# Fitting a minibinder to ribosomal protein bL9

The target, from large ribosomal subunit protein bL9 of Enterococcus faecalis: MKVIFLQDVKGKGKKGDVKEVPTGYAQNFLIKNGYAKEANKGSMSALAGQKKAQEKHEAEVLAQAKEMQAFLEDEKTVVEIKAKAGEDSRLFGSIPSKQIAEALNKQYNVKLDKRKIELANPIRSLGYTNVPVKLHHEVTAKIKVHVVAE

The starting design, a 79-residue minibinder: SREPIMDLIHRMNRVIRRFEEAPPEEKPAFLAEYRRIVREFEANAEEYRRKFPFLYNHKVNAMARFREEYAEFLRRARQ

Folding the sequences together gives this model.
Amino acid sequence: MKVIFLQDVKGKGKKGDVKEVPTGYAQNFLIKNGYAKEANKGSMSALAGQKKAQEKHEAEVLAQAKEMQAFLEDEKTVVEIKAKAGEDSRLFGSIPSKQIAEALNKQYNVKLDKRKIELANPIRSLGYTNVPVKLHHEVTAKIKVHVVAE
Amino acid sequence: SREPIMDLIHRMNRVIRRFEEAPPEEKPAFLAEYRRIVREFEANAEEYRRKFPFLYNHKVNAMARFREEYAEFLRRARQ
Repeated sequence: MKVIFLQDVKGKGKKGDVKEVPTGYAQNFLIKNGYAKEANKGSMSALAGQKKAQEKHEAEVLAQAKEMQAFLEDEKTVVEIKAKAGEDSRLFGSIPSKQIAEALNKQYNVKLDKRKIELANPIRSLGYTNVPVKLHHEVTAKIKVHVVAE
Repeated sequence: SREPIMDLIHRMNRVIRRFEEAPPEEKPAFLAEYRRIVREFEANAEEYRRKFPFLYNHKVNAMARFREEYAEFLRRARQ
């Protein structure tokens, strides 16, 4: 019997696999427990539709990440943060990723997960810093952050 | 290289932010600039939607929000 796996079954198949298996095993274990369903014209058509929808979704997510990269890397896209600094341009405190994400949202209405901002050390001085952000596993952008004296 | 939609987005963001931050007596001054920006955006809408659908939709939503905020401002000014 040909079946479509609905979840991973160790040693037998992964979610989405279409495999020939012994009919007794298919009916009395896989299908009975909801681990698989019979592969027929209807269920194969549904599977093909689900795969096409997933591929479309993944392409849309990648395209959105590339558009955001283009915006963040536009020469006029600068996140301005005001901070108190001493005579040597060192900040009295520091600028963490959370504050950068909040400033980006306020100034450009862009919501970004602060955990995707790859800031090894908080910013501790006035001036410009290019801050990497991982928008997608295939897309990294640089945010221009300008820390100015208040 | 620089896409024209980026300049328009930055002009739109600036005018909306200045309106939001301005004291009430200064808010009407931004309406003419805002209307010009909307006309430019709408004149190129098909190209922007094709090339940058997600940025385009984000700015359509921002324009709708600003229109509501300005209408509310006018209603409050009339008492």

The site spans two helical stretches of the target and their neighboring loops. One side offers Q64, E67, M68, A70 and F71, followed by loop residues D74, K76 and T77. The other runs from K106 through Y108 into loop residues N109 and V110. The binder meets this mix of greasy and polar groups mainly with helices 1 and 3.

All structures and binding outcomes here are computed predictions, with nothing measured. Each variant adds several binder mutations to the working design, the best one so far.

## Helix 1 and the target's D74 loop

Variant 1 changes R to Y at position 2, H to F at position 10 and R to H at position 65, which appears to impair predicted binding. Binder R2 had salt bridges to target D74 and E75, whereas the tyrosine lies against target E67 and A70. Binder F10 keeps histidine's neighbors but cannot make its hydrogen bonds to target D74 and T77, and H65 loses a glancing contact with target N109. The lost polar pairings may explain the decline.

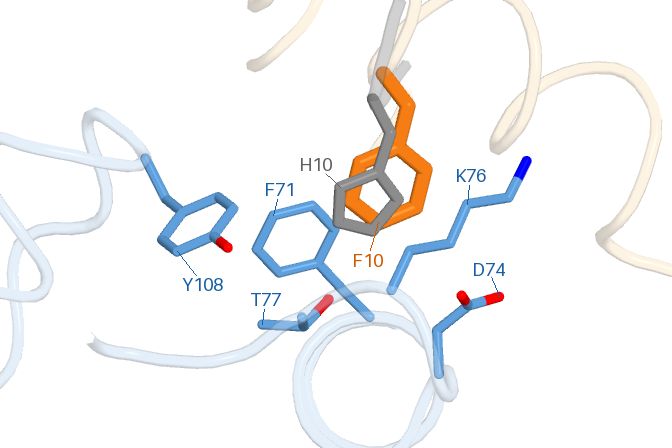
H to F at position 10, with the old side chain gray, the new one orange, and target F71, D74, K76, T77 and Y108 blue. These views use one predicted model apiece and draw its polar contacts as dashes; the text follows the consensus of the predictions, so the two can differ.

With H to Y at position 10, R to N at position 17 and F to S at position 54, variant 2 seems far more loosely bound in the prediction. No reliable placement emerges, so only the old contacts offer clues. Tyrosine may fit poorly where binder H10 bonded to the target loop, and serine removes the helix 3 ring that rested on target Q64.

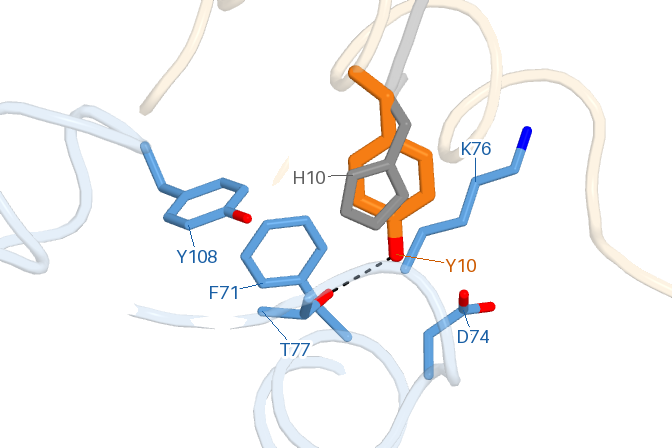
H to Y at position 10, shown with target F71, D74, K76, T77 and Y108.

Variant 3 changes R to E at position 2, H to N at position 10 and N to V at position 13. In a word, the prediction is worse. Binder N10 preserves the hydrogen bonds to target D74 and T77 but no longer covers the F71 and Y108 rings. Binder V13 settles against target Y108, while E2 forfeits arginine's salt bridges. Keeping those hydrogen bonds is apparently not enough.

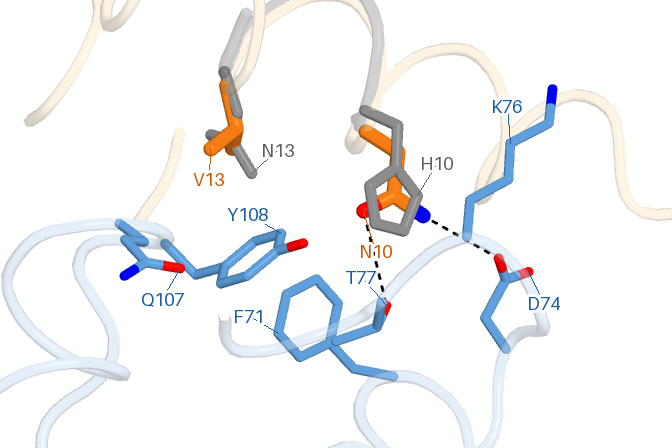
H to N at position 10 and N to V at position 13, with target F71, D74, T77 and Y108.

Judged against the working design, variant 4, with H to F at position 10, R to E at position 35 and M to L at position 63, has greatly diminished predicted binding. The binder cannot be placed with confidence. Neither its R35, on helix 2, nor its M63 touched the target consistently, so the contacts do not explain a drop this large.

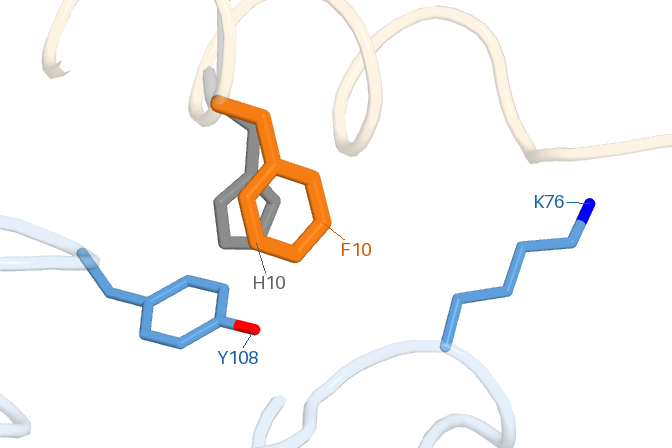
H to F at position 10, with the old binder overlaid on the new pose and target K76 and Y108 drawn.

## Helix 3 and the surface around target F71

Variant 5 changes M to K at position 6, F to Q at position 54 and H to T at position 58, and appears to impair predicted binding severely. Binder M6 lay across target A70, F71 and D74, F54 met target Q64, and H58 hydrogen-bonded to the backbone of target N109. The new arrangement is uncertain, but making two greasy side chains polar plausibly removes useful packing.

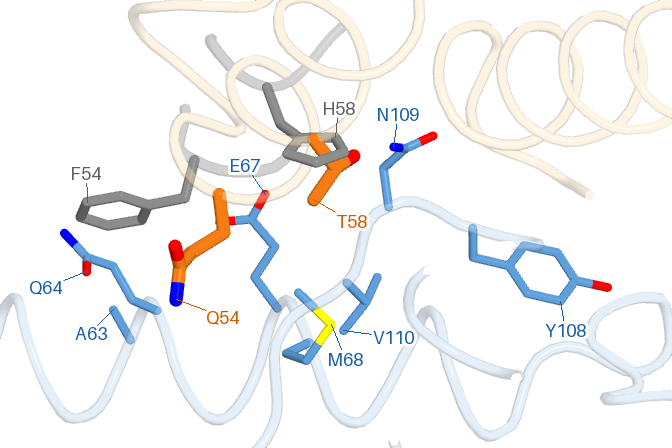
F to Q at position 54 and H to T at position 58, with target Q64, E67, M68, N109 and V110.

With H to F at position 10, H to V at position 58 and R to H at position 65, variant 6 seems more tightly bound in the prediction and becomes the working design. Binder F10 sits against target F71, D74 and K76 without histidine's hydrogen bonds. Binder V58 trades the bond to target N109 for nonpolar contact with target V110, which binder F54 now reaches too. Position 65 still only grazes target N109.

Variant 1 also carried F10 and H65, so the difference lies in gaining V58, keeping R2, or both. Better coverage of target V110 is a reasonable inference.

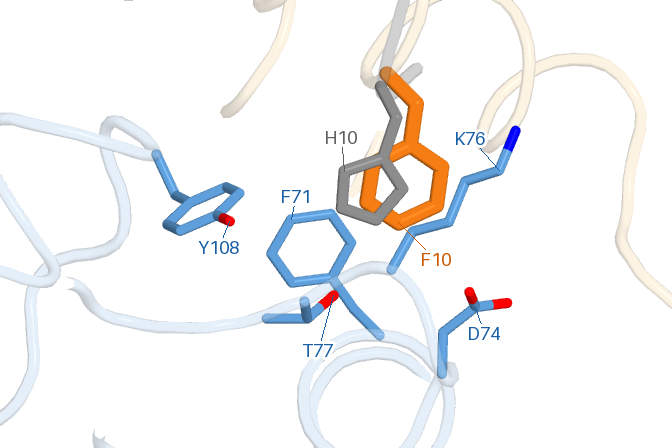
H to F at position 10, among target F71, D74, K76, T77 and Y108.

Variant 7 changes I to V at position 9, E to A at position 21 and R to A at position 76. In short, the prediction is slightly better, and all three carry forward. The smaller binder V9 still touches target F71, while positions 21 and 76 make no lasting contact before or after. Binder F54 gains target F71 and leaves Q64, but binder V58 slips off target V110. No single cause stands out.

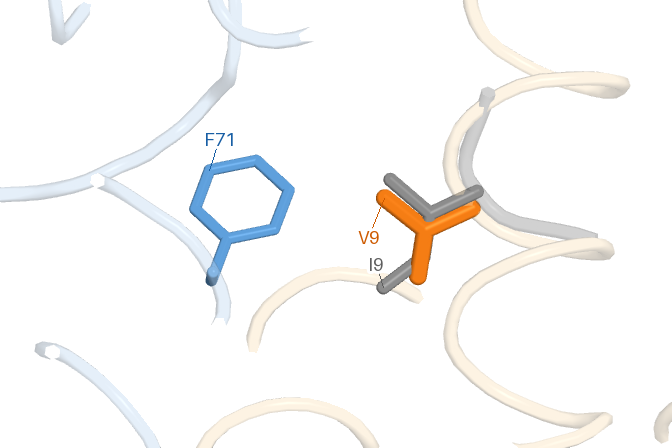
I to V at position 9, beside target F71.

## The start of helix 3 and target E67

Against the working design, variant 8, with R to Y at position 17, P to N at position 53 and F to Y at position 54, shows sharply diminished predicted binding. It finds no dependable pose. Binder R17 only brushed the target, but P53 rested on target Q64, and F54 nestled among target E67, M68, F71 and V110. A hydroxyl may be costly in that largely greasy spot, and losing proline may loosen the start of the helix.

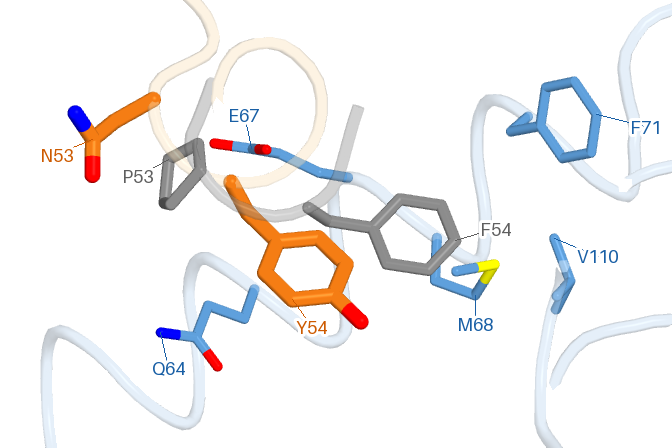
F to Y at position 54 and P to N at position 53, with target Q64, E67, M68, F71 and V110.

Variant 9 changes N to Q at position 13, P to H at position 53 and A to L at position 62. It appears to have little effect on predicted binding and is not kept. The longer binder Q13 hydrogen-bonds to the backbone of target Y108, H53 adds a backbone hydrogen bond with target E67, and L62 touches target N109 as alanine did. Packing lost elsewhere, on target F71 and E67, may cancel these gains.

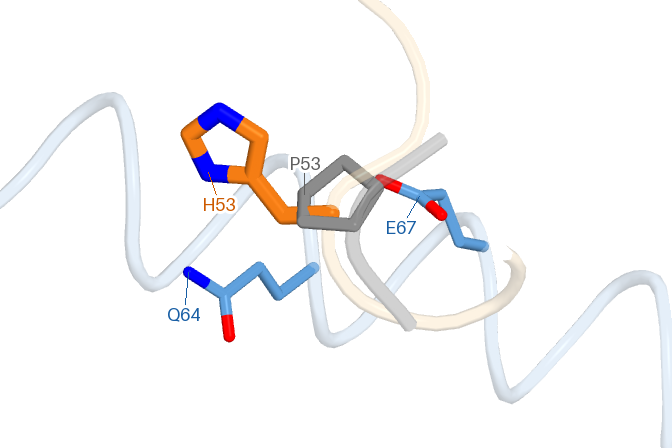
P to H at position 53, beside target Q64 and E67.

## The start of helix 1, from target A70 to D74

With R to W at position 2, V to I at position 9 and N to G at position 13, the modelled complex of variant 10 seems about as tightly bound, so the working design stays. Binder W2 exchanges the salt bridge to target D74 for packing on A70. It also removes a positive charge near target K76, which may compensate. Binder I9 keeps its contact with target F71, and G13 gives up only marginal contacts.

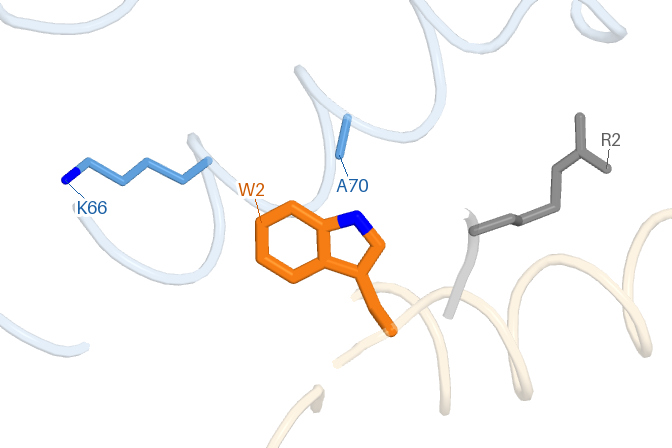
R to W at position 2, with the old binder overlaid on the new pose and target K66 and A70 drawn.

Variant 11 changes R to W at position 2, F to Y at position 54 and A to N at position 62. The one-word prediction is worse. The binder docks differently, with W2 now against target F71, D74, K76, T77 and Y108, the patch where binder F10 sat. Binder Y54 hydrogen-bonds to target Q64 instead of covering M68, F71 and V110, and binder N62 loses target N109. Tryptophan's new contacts apparently cannot repay what helix 3 gives up.

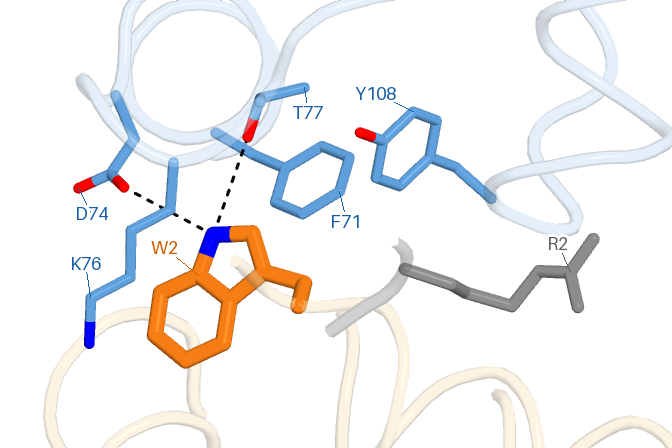
R to W at position 2, with the old binder overlaid on the new pose beside target F71, D74, K76, T77 and Y108.

Compared with the working design, variant 12, with M to K at position 6, Y to F at position 70 and F to W at position 73, has diminished predicted binding. Binder K6 forms a salt bridge with target D74 but leaves A70, and binder R2 loses its own bridge to that aspartate. Lysine may therefore just relocate a charge pair while sacrificing packing. The aromatic swaps make no stable target contact, though they could affect the binder's fold.

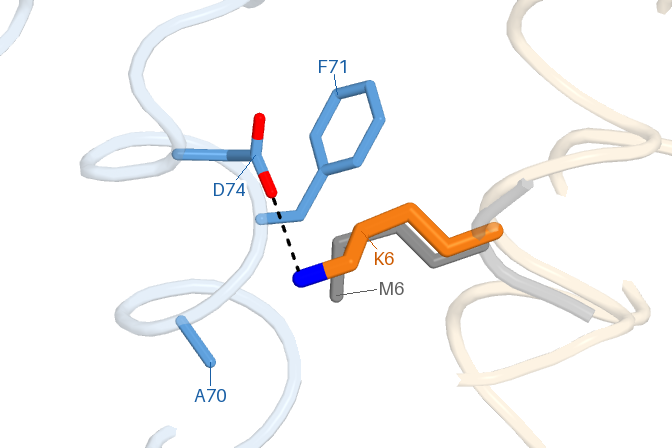
M to K at position 6, with target A70, F71 and D74.

Variant 13 changes M to Y at position 6, N to T at position 13 and F to Y at position 52, and appears to weaken predicted binding. Binder Y6 retains methionine's contacts and adds a hydrogen bond to the backbone of target F71, while T13 leans on target Y108. However, binder Y52 now only skims target E67, and binder L55 stops packing against it. Those losses may outweigh the additions.

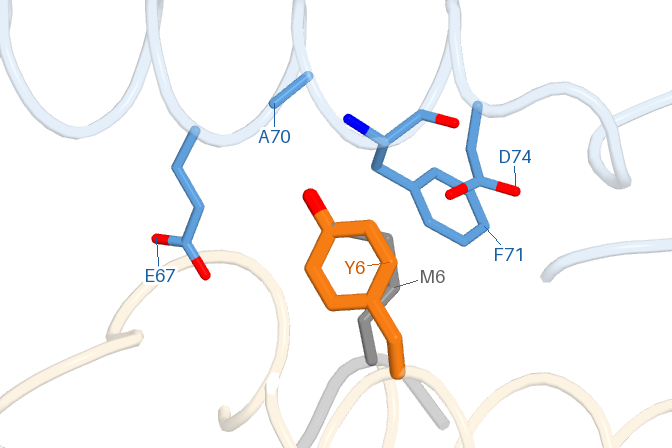
M to Y at position 6, with target E67, A70, F71 and D74.

With R to Y at position 2, V to L at position 15 and N to Q at position 57, variant 14 seems slightly more tightly bound in the prediction and becomes the working design. Binder Y2 rests on target A70, shedding both arginine's salt bridge to D74 and its likely repulsion from K76. Positions 15 and 57 stay off the interface, yet binder V58 regains target V110 and H65 settles against target N109. Y2 also appeared in the poorer variant 1, so its value may depend on the accompanying mutations.

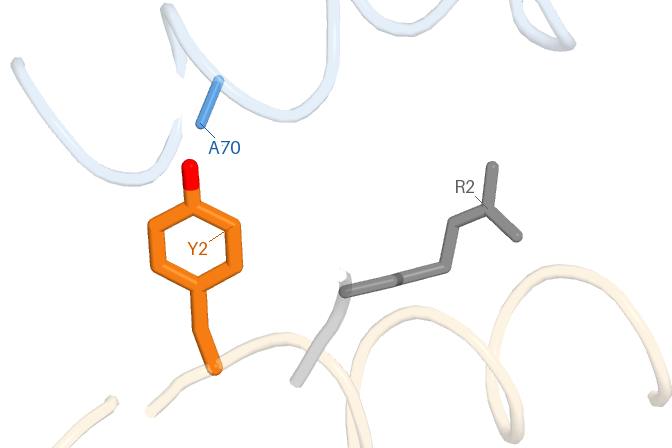
R to Y at position 2, with the old binder overlaid on the new pose and target A70 drawn.

## The whole interface

The best design is variant 14, which also carries the mutations of variants 6 and 7. It has a confidently modelled interface and is predicted to bind far better than the start.

Its sequence: SYEPIMDLVFRMNRLIRRFEAAPPEEKPAFLAEYRRIVREFEANAEEYRRKFPFLYQVKVNAMAHFREEYAEFLRAARQ

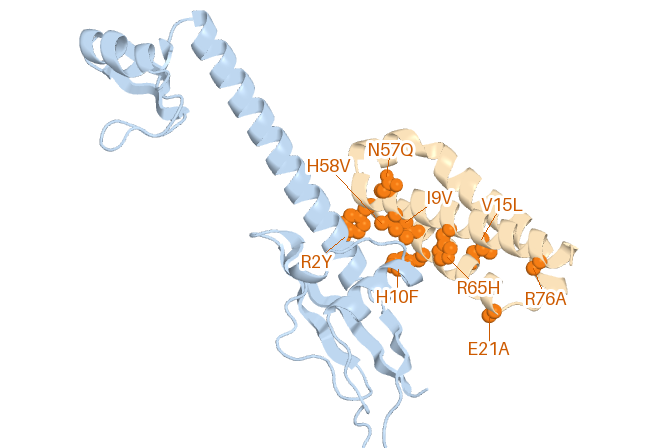
The final complex, with the target pale blue, the binder pale orange and side chains that differ from the start as orange spheres.

The predictions favor a binder that covers the target's nonpolar surface. On helix 1, that means M6 against target A70 and F71, and F10 against target F71, D74 and K76, although F10 does not guarantee a gain. Position 2 accepts either arginine paired with target D74 or an aromatic ring on A70.

On helix 3, they favor F54 over target M68 and V110, L55 on target F71 and a compact V58 on target V110. Backbone hydrogen bonds tie binder positions 54 and 55 to target E67, and binder H65 adds a hydrogen bond to target N109.

They disfavor serine, glutamine or tyrosine at position 54, and lysine or tyrosine at position 6. Every variant carrying one of these fares worse, though none tests it alone. Above all, the predictions argue against buying an extra hydrogen bond or salt bridge at the expense of nonpolar packing.